# Varying a minibinder against a PadR-like transcriptional regulator

The surface this binder covers is largely hydrophobic. It takes in the target's N-terminal region, a loop rich in methionine and leucine, and a helix near the C-terminus that displays aromatic and aliphatic side chains. The target is a PadR-like family transcriptional regulator from Paracoccaceae, and the binder is a 63-residue miniprotein that meets it with two helices and their connecting loop.

Target sequence: MNPEMLKGHLDTIVLSVIDTGAGYGYAIIKEISRRSQNMLDLPGGTIYPTLHRLENNGLIASSWEQAPSGRKRRIYALTDAGKTQLRERCDHWKTFVAAIDLLLFEPVKSKI

Starting binder sequence: MSKEEKIKYYKALLRNIKSFMDFLKELDKKGKTNPVVARRMISILQFAFDLASKNLREVEAEN

Folding the sequences together gives this model.
């Protein structure tokens, strides 16, 4: 198995979650579980190394904000490069899913 | 699509199916998935892989 493929899929999931507003570690973990309907259980030991890698690659940036508890928390947002990468990866995913659908199911007949 | 375009299409599809299936298998091995759901998805992806492989062989055999 290619370890780069595993990291690539994790990167895409995390970028997508951050893009839609879940910008801190706990929120990211919860949103992944919610979106996958609890299929994925990606704890902090998996998510925080992914955040570190994405930031080092310039795809996300962090800052500090004050949580409702009064404690500071690190919040992430996509950079312009991160948004571009996410867009490209999502487009490739849409093409992939469409190919799987065509392979497994006949298209709905329309005018022909 | 030309024969060559069909071959490229199925080879890319096979590569992408394997990539995502291996991702799910690795997460399942590490206990990071709901095993019932993950194994169902892996089974569907394996079926799609086998079907795309069959289609590729048929295209390669066309004249």

Every structure and every effect on binding described here is computed, not measured. Each step makes one substitution in the template, meaning the best design so far, and only an improvement is carried forward.

## Step 1: L13I

L13I underperforms the starting template in silico. In the binder's first helix, Leu13 rests against target Phe96, Ala99 and Leu103, whereas the isoleucine variant cannot be placed reliably. Branching closer to the backbone may fit this patch less well.

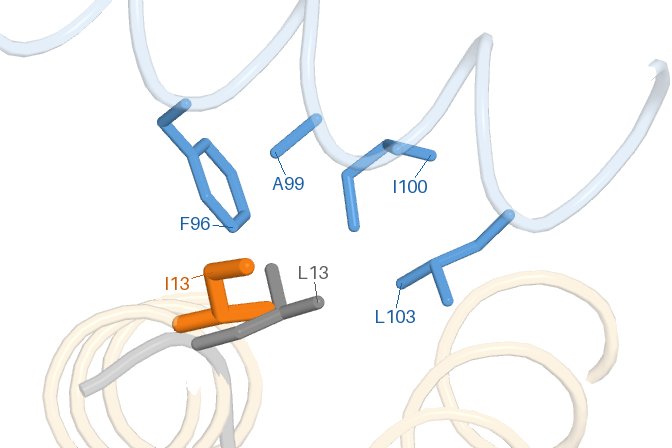
L13I beside target Phe96, Ala99, Ile100 and Leu103, with the old side chain gray, the new one orange and target residues blue. Dashes in these pictures mark polar contacts in a single prediction; the text follows the consensus of the predictions, so the two can differ.

## Step 2: E26H

The calculation is indifferent to E26H, so the template stays. Glutamate and histidine at this first-helix position both lie against target Met1 and Leu6, which suggests that the contact does not need a negative charge.

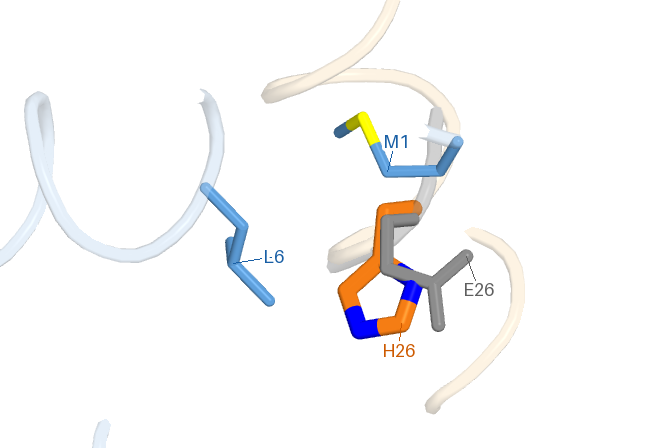
E26H with target Met1 and Leu6.

## Step 3: A48F

A48F is disfavored by the calculation. Ala48, in the binder's second helix, only grazes target Ile100, Leu103 and Leu104. With phenylalanine, no dependable binding arrangement emerges, perhaps because the gap is too narrow for a ring.

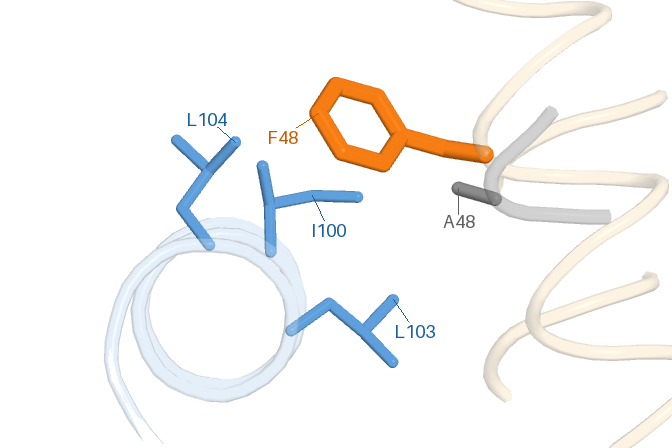
A48F near target Ile100, Leu103 and Leu104.

## Step 4: F20L

In silico, F20L underperforms the template. Binder Phe20 reaches from the first helix to target His9 and Trp93, and leucine leaves the modelled complex uncertain. A smaller aliphatic group is plausibly a poorer partner for these two rings.

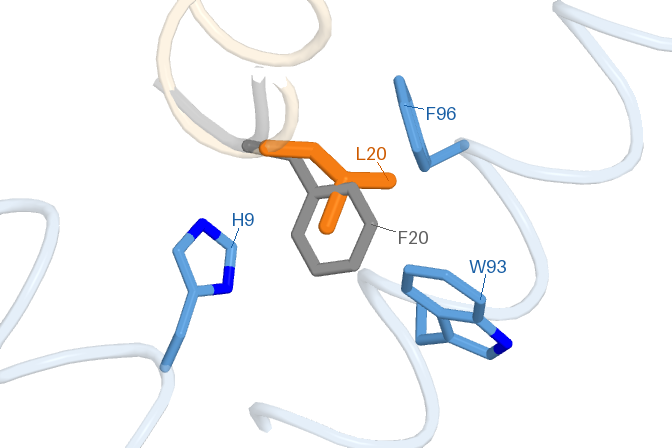
F20L with target His9, Trp93 and Phe96.

## Step 5: I44R

I44R comes out about level with the template and is not kept. Ile44 in the binder's second helix skims target Leu104, while arginine makes fuller contact. The cost of placing a charge beside a hydrophobic residue may offset that gain.

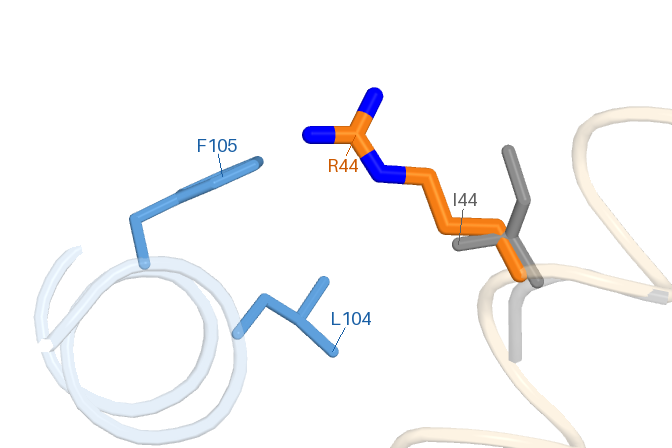
I44R beside target Leu104 and Phe105.

## Step 6: V37Y

V37Y makes little computed difference, and valine stays. Either side chain at this second-helix position touches target Met39, so the larger ring finds no additional partner.

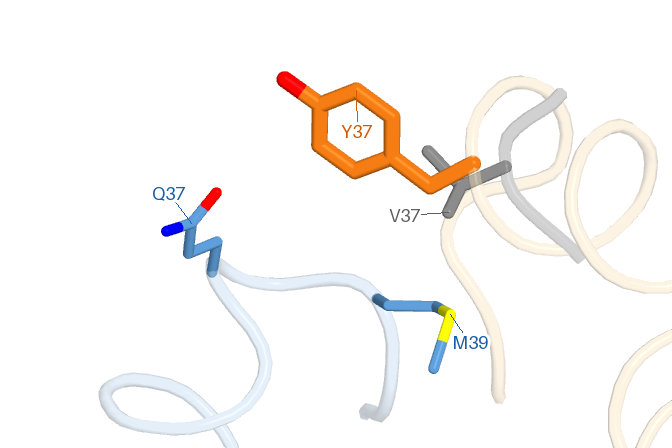
V37Y near target Gln37 and Met39.

## Step 7: T33V

T33V is neither favored nor disfavored, leaving the template unchanged. Thr33 in the binder's loop brushes target Met39 and Leu40, and valine settles against Leu40. Meanwhile, binder Glu26 loses target Met1 and binder Leu27 loses target Leu42, so the changes may cancel.

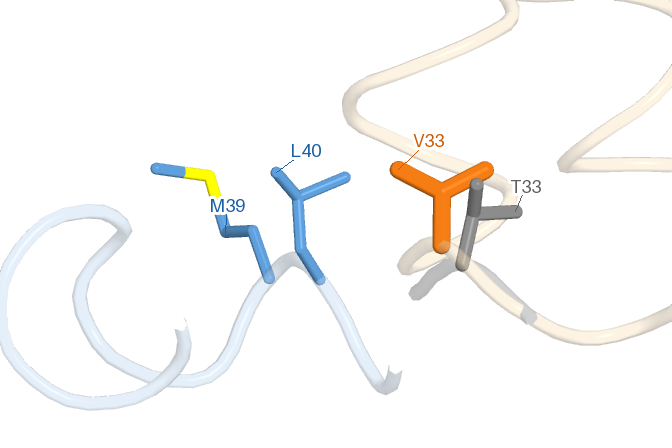
T33V with target Met39 and Leu40.

## Step 8: L51Y

The calculation disfavors L51Y. Leu51 on the binder's second helix meets target Leu103, but the tyrosine variant has no well-defined placement. A longer, rigid side chain with a polar tip may disrupt this leucine pairing.

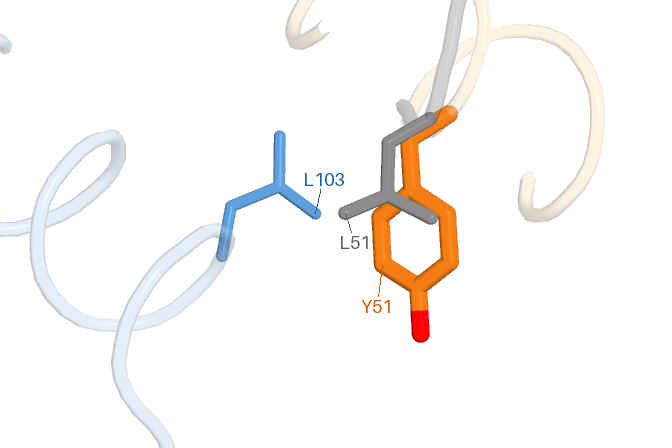
L51Y beside target Leu103.

## Step 9: A12W

A12W outperforms the template in silico and is carried forward. Ala12 in the binder's first helix has no consistent contact with the target. Tryptophan lies across target His92, Thr95, Phe96 and Ala99 and forms a hydrogen bond with His92. Its broad indole ring probably helps by extending the interface over surface that alanine cannot reach.

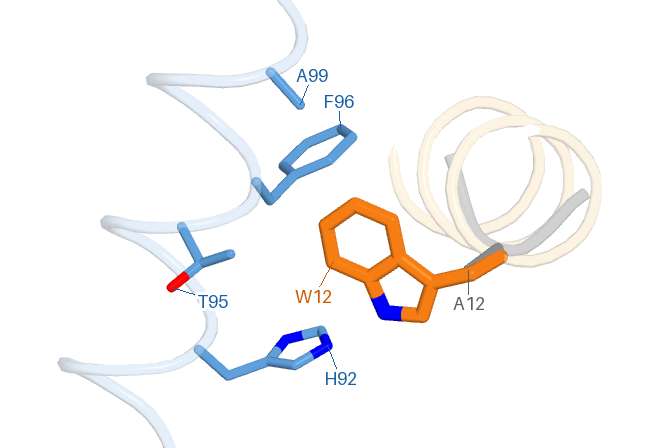
A12W with target His92, Thr95, Phe96 and Ala99.

## Step 10: F23L

F23L underperforms the new template by a wide computed margin. Phe23, in the binder's first helix, nestles among target Leu6, His9, Leu10 and Ile13. Leucine yields no trustworthy complex, suggesting that hydrophobicity without the ring's size and shape is insufficient here.

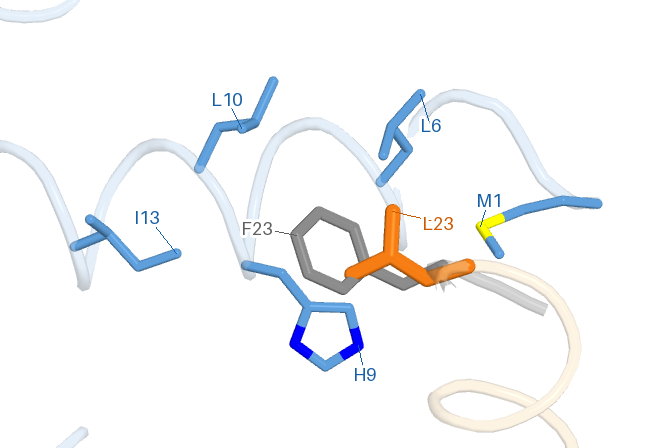
F23L among target Met1, Leu6, His9, Leu10 and Ile13.

## Step 11: T33M

T33M is favored by the calculation and joins A12W in the template. Before the substitution, binder Thr33 contacts target Met39, and afterward methionine contacts Leu40 instead. A flexible, nonpolar chain may suit this hydrophobic loop. However, binder Leu27 and Lys32 lose their respective contacts with target Leu42 and Pro43, so the contacts explain the gain only partly.

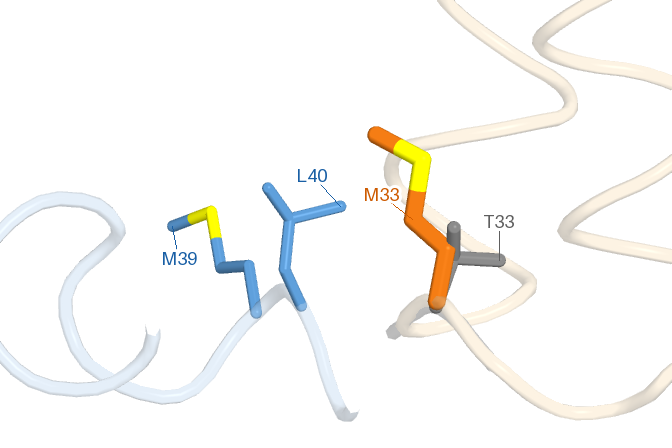
T33M beside target Met39 and Leu40.

## Step 12: N16V

The calculation strongly disfavors N16V. Both asparagine and valine at this first-helix position touch target Phe96, so the contacts do not account for the drop. Valine's branched shape or the loss of the polar amide could be responsible.

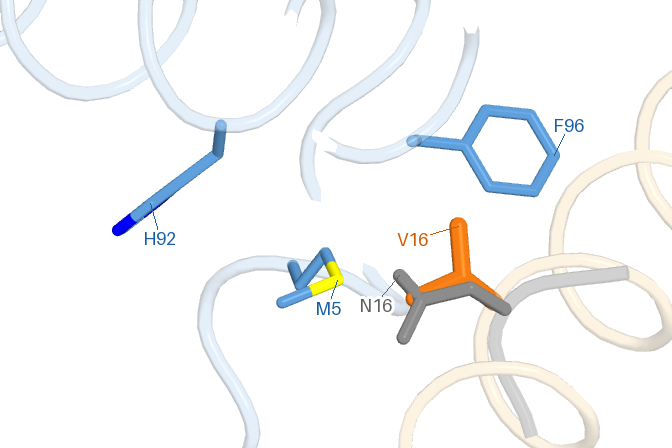
N16V near target Met5, His92 and Phe96.

## Step 13: F23Q

F23Q heavily underperforms in silico. In the current template, binder Phe23 sits against target His9 and Ile13, and with glutamine the binder's position becomes uncertain. A flexible polar amide is probably a poor replacement for a ring in this mostly nonpolar site.

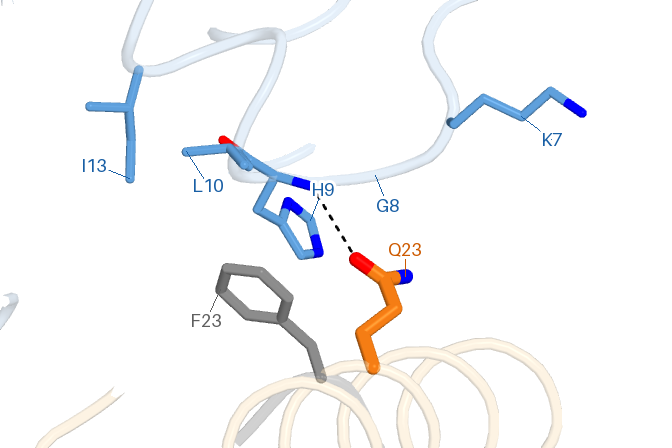
F23Q with target Lys7, Gly8, His9, Leu10 and Ile13.

## Step 14: F20W

F20W is disfavored in the calculation. Tryptophan retains the contacts of binder Phe20 with target His9 and Trp93 and adds Phe96, so lost partners are not the explanation. The larger ring may fit with some strain, a reminder that more contact need not improve a design.

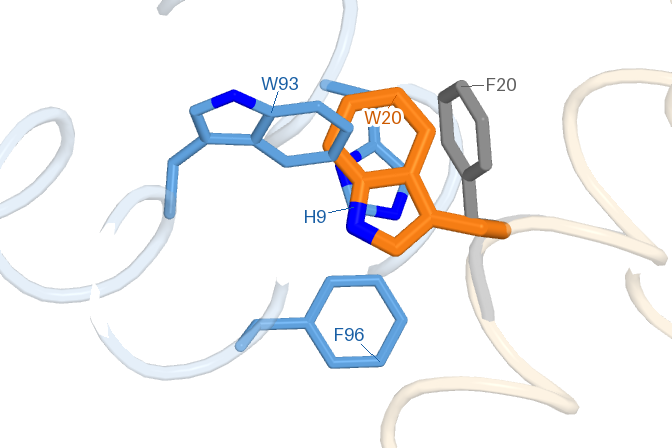
F20W beside target His9, Trp93 and Phe96.

## Step 15: A48G

With A48G, the design underperforms in silico. Glycine keeps faint contact with target Leu103 and Leu104 but loses alanine's light touch on Ile100, which binder Leu13 now meets. These shifts are modest, and glycine's tendency to destabilize helices may matter more.

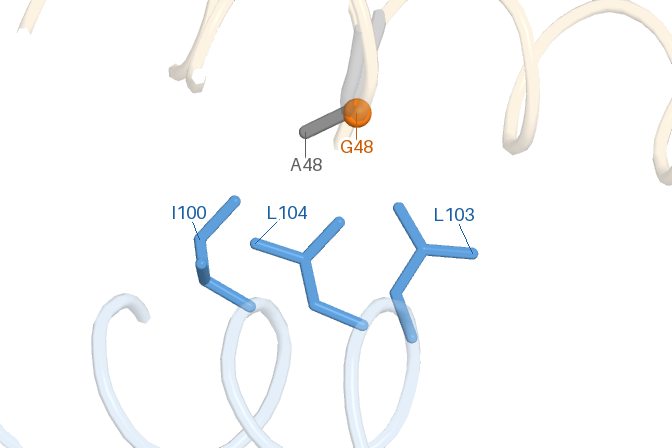
A48G with target Ile100, Leu103 and Leu104.

## Step 16: K32Y

The calculation favors K32Y, which enters the template alongside A12W and T33M. In the binder's loop, tyrosine preserves lysine's backbone-to-backbone hydrogen bond with target Asp41, its contact with Leu42 and a hydrogen bond to Thr46, while adding contact with Pro43. Aromatic rings often sit well against proline, which may explain the benefit. Nearby, binder Leu27 takes over from Met33 as the close partner of target Leu40.

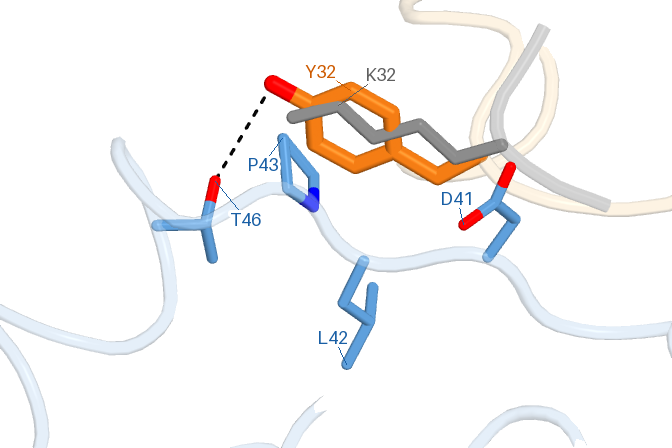
K32Y with target Asp41, Leu42, Pro43 and Thr46.

## Step 17: F20G

F20G underperforms the template in silico. Where binder Phe20 engages target His9 and Trp93, glycine retains only a glancing contact with His9. Removing the ring probably leaves a cavity and may also loosen the first helix.

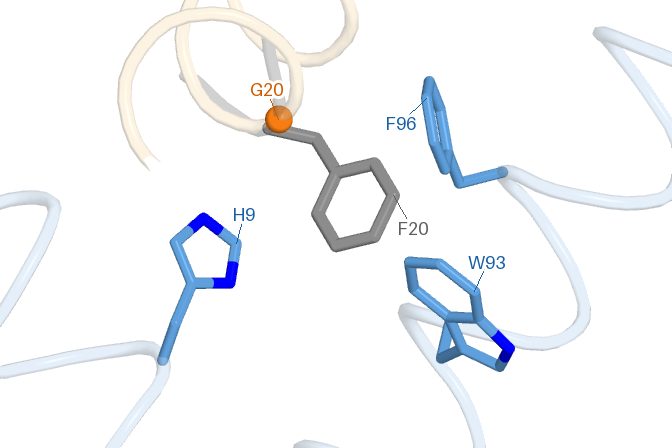
F20G near target His9, Trp93 and Phe96.

## Step 18: M33F

M33F roughly ties with the template, so methionine remains. Binder Met33 now makes only slight contact with target Met39 and Leu40, and phenylalanine presses against both. The hydrogen bond from binder Tyr32 to target Thr46 disappears, however, possibly cancelling the benefit.

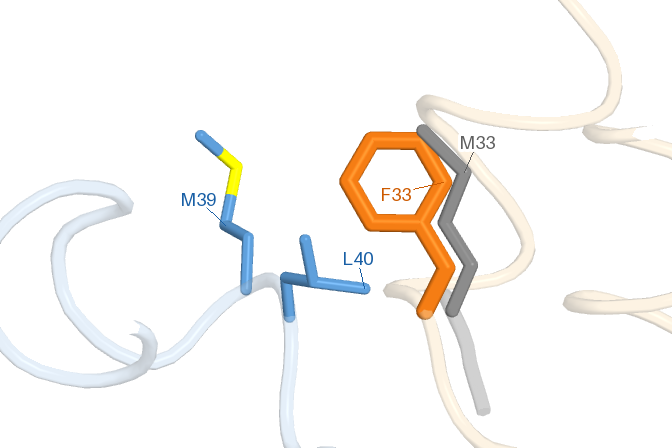
M33F with target Met39 and Leu40.

## The resulting design: A12W+K32Y+T33M

The best design overall is A12W+K32Y+T33M, which far outperforms the starting binder in silico and has a confidently predicted interface.

Final binder sequence: MSKEEKIKYYKWLLRNIKSFMDFLKELDKKGYMNPVVARRMISILQFAFDLASKNLREVEAEN

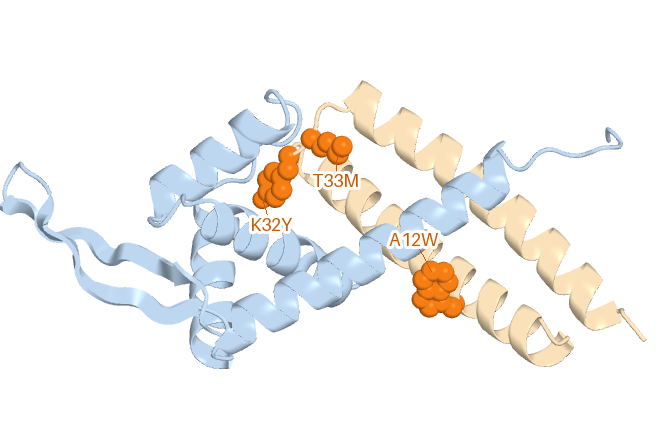
The whole final complex, with the target pale blue, the binder pale orange and the side chains of A12W+K32Y+T33M as orange spheres.

## What this target wants from a binder

Along the binder's first helix, the predictions favor aromatic side chains matched to their sites: Trp12 against target His92 and Phe96, Phe20 against His9 and Trp93, and Phe23 among Leu6, His9, Leu10 and Ile13. Both smaller and larger replacements are disfavored at binder position 20, and leucine and glutamine are strongly disfavored at 23. Binder Leu13 and Asn16, which also meet target Phe96, are preferred over the beta-branched residues tried there.

In the binder's loop, the predictions favor tyrosine at 32 and methionine at 33, with phenylalanine about equal at 33 once Tyr32 is present. Backbone hydrogen bonds from binder Tyr32 and Asn34 tie this loop to target Asp41 and Met39.

On the second helix, binder Phe47 and Leu51 cover target Leu104 and Leu103. The calculation prefers leucine to tyrosine at 51, and alanine to either phenylalanine or glycine at 48. Binder positions 26, 37 and 44 tolerate the substitutions tried without gaining from them. Overall, added bulk appears most useful where it reaches uncovered target surface and leaves the existing fit intact.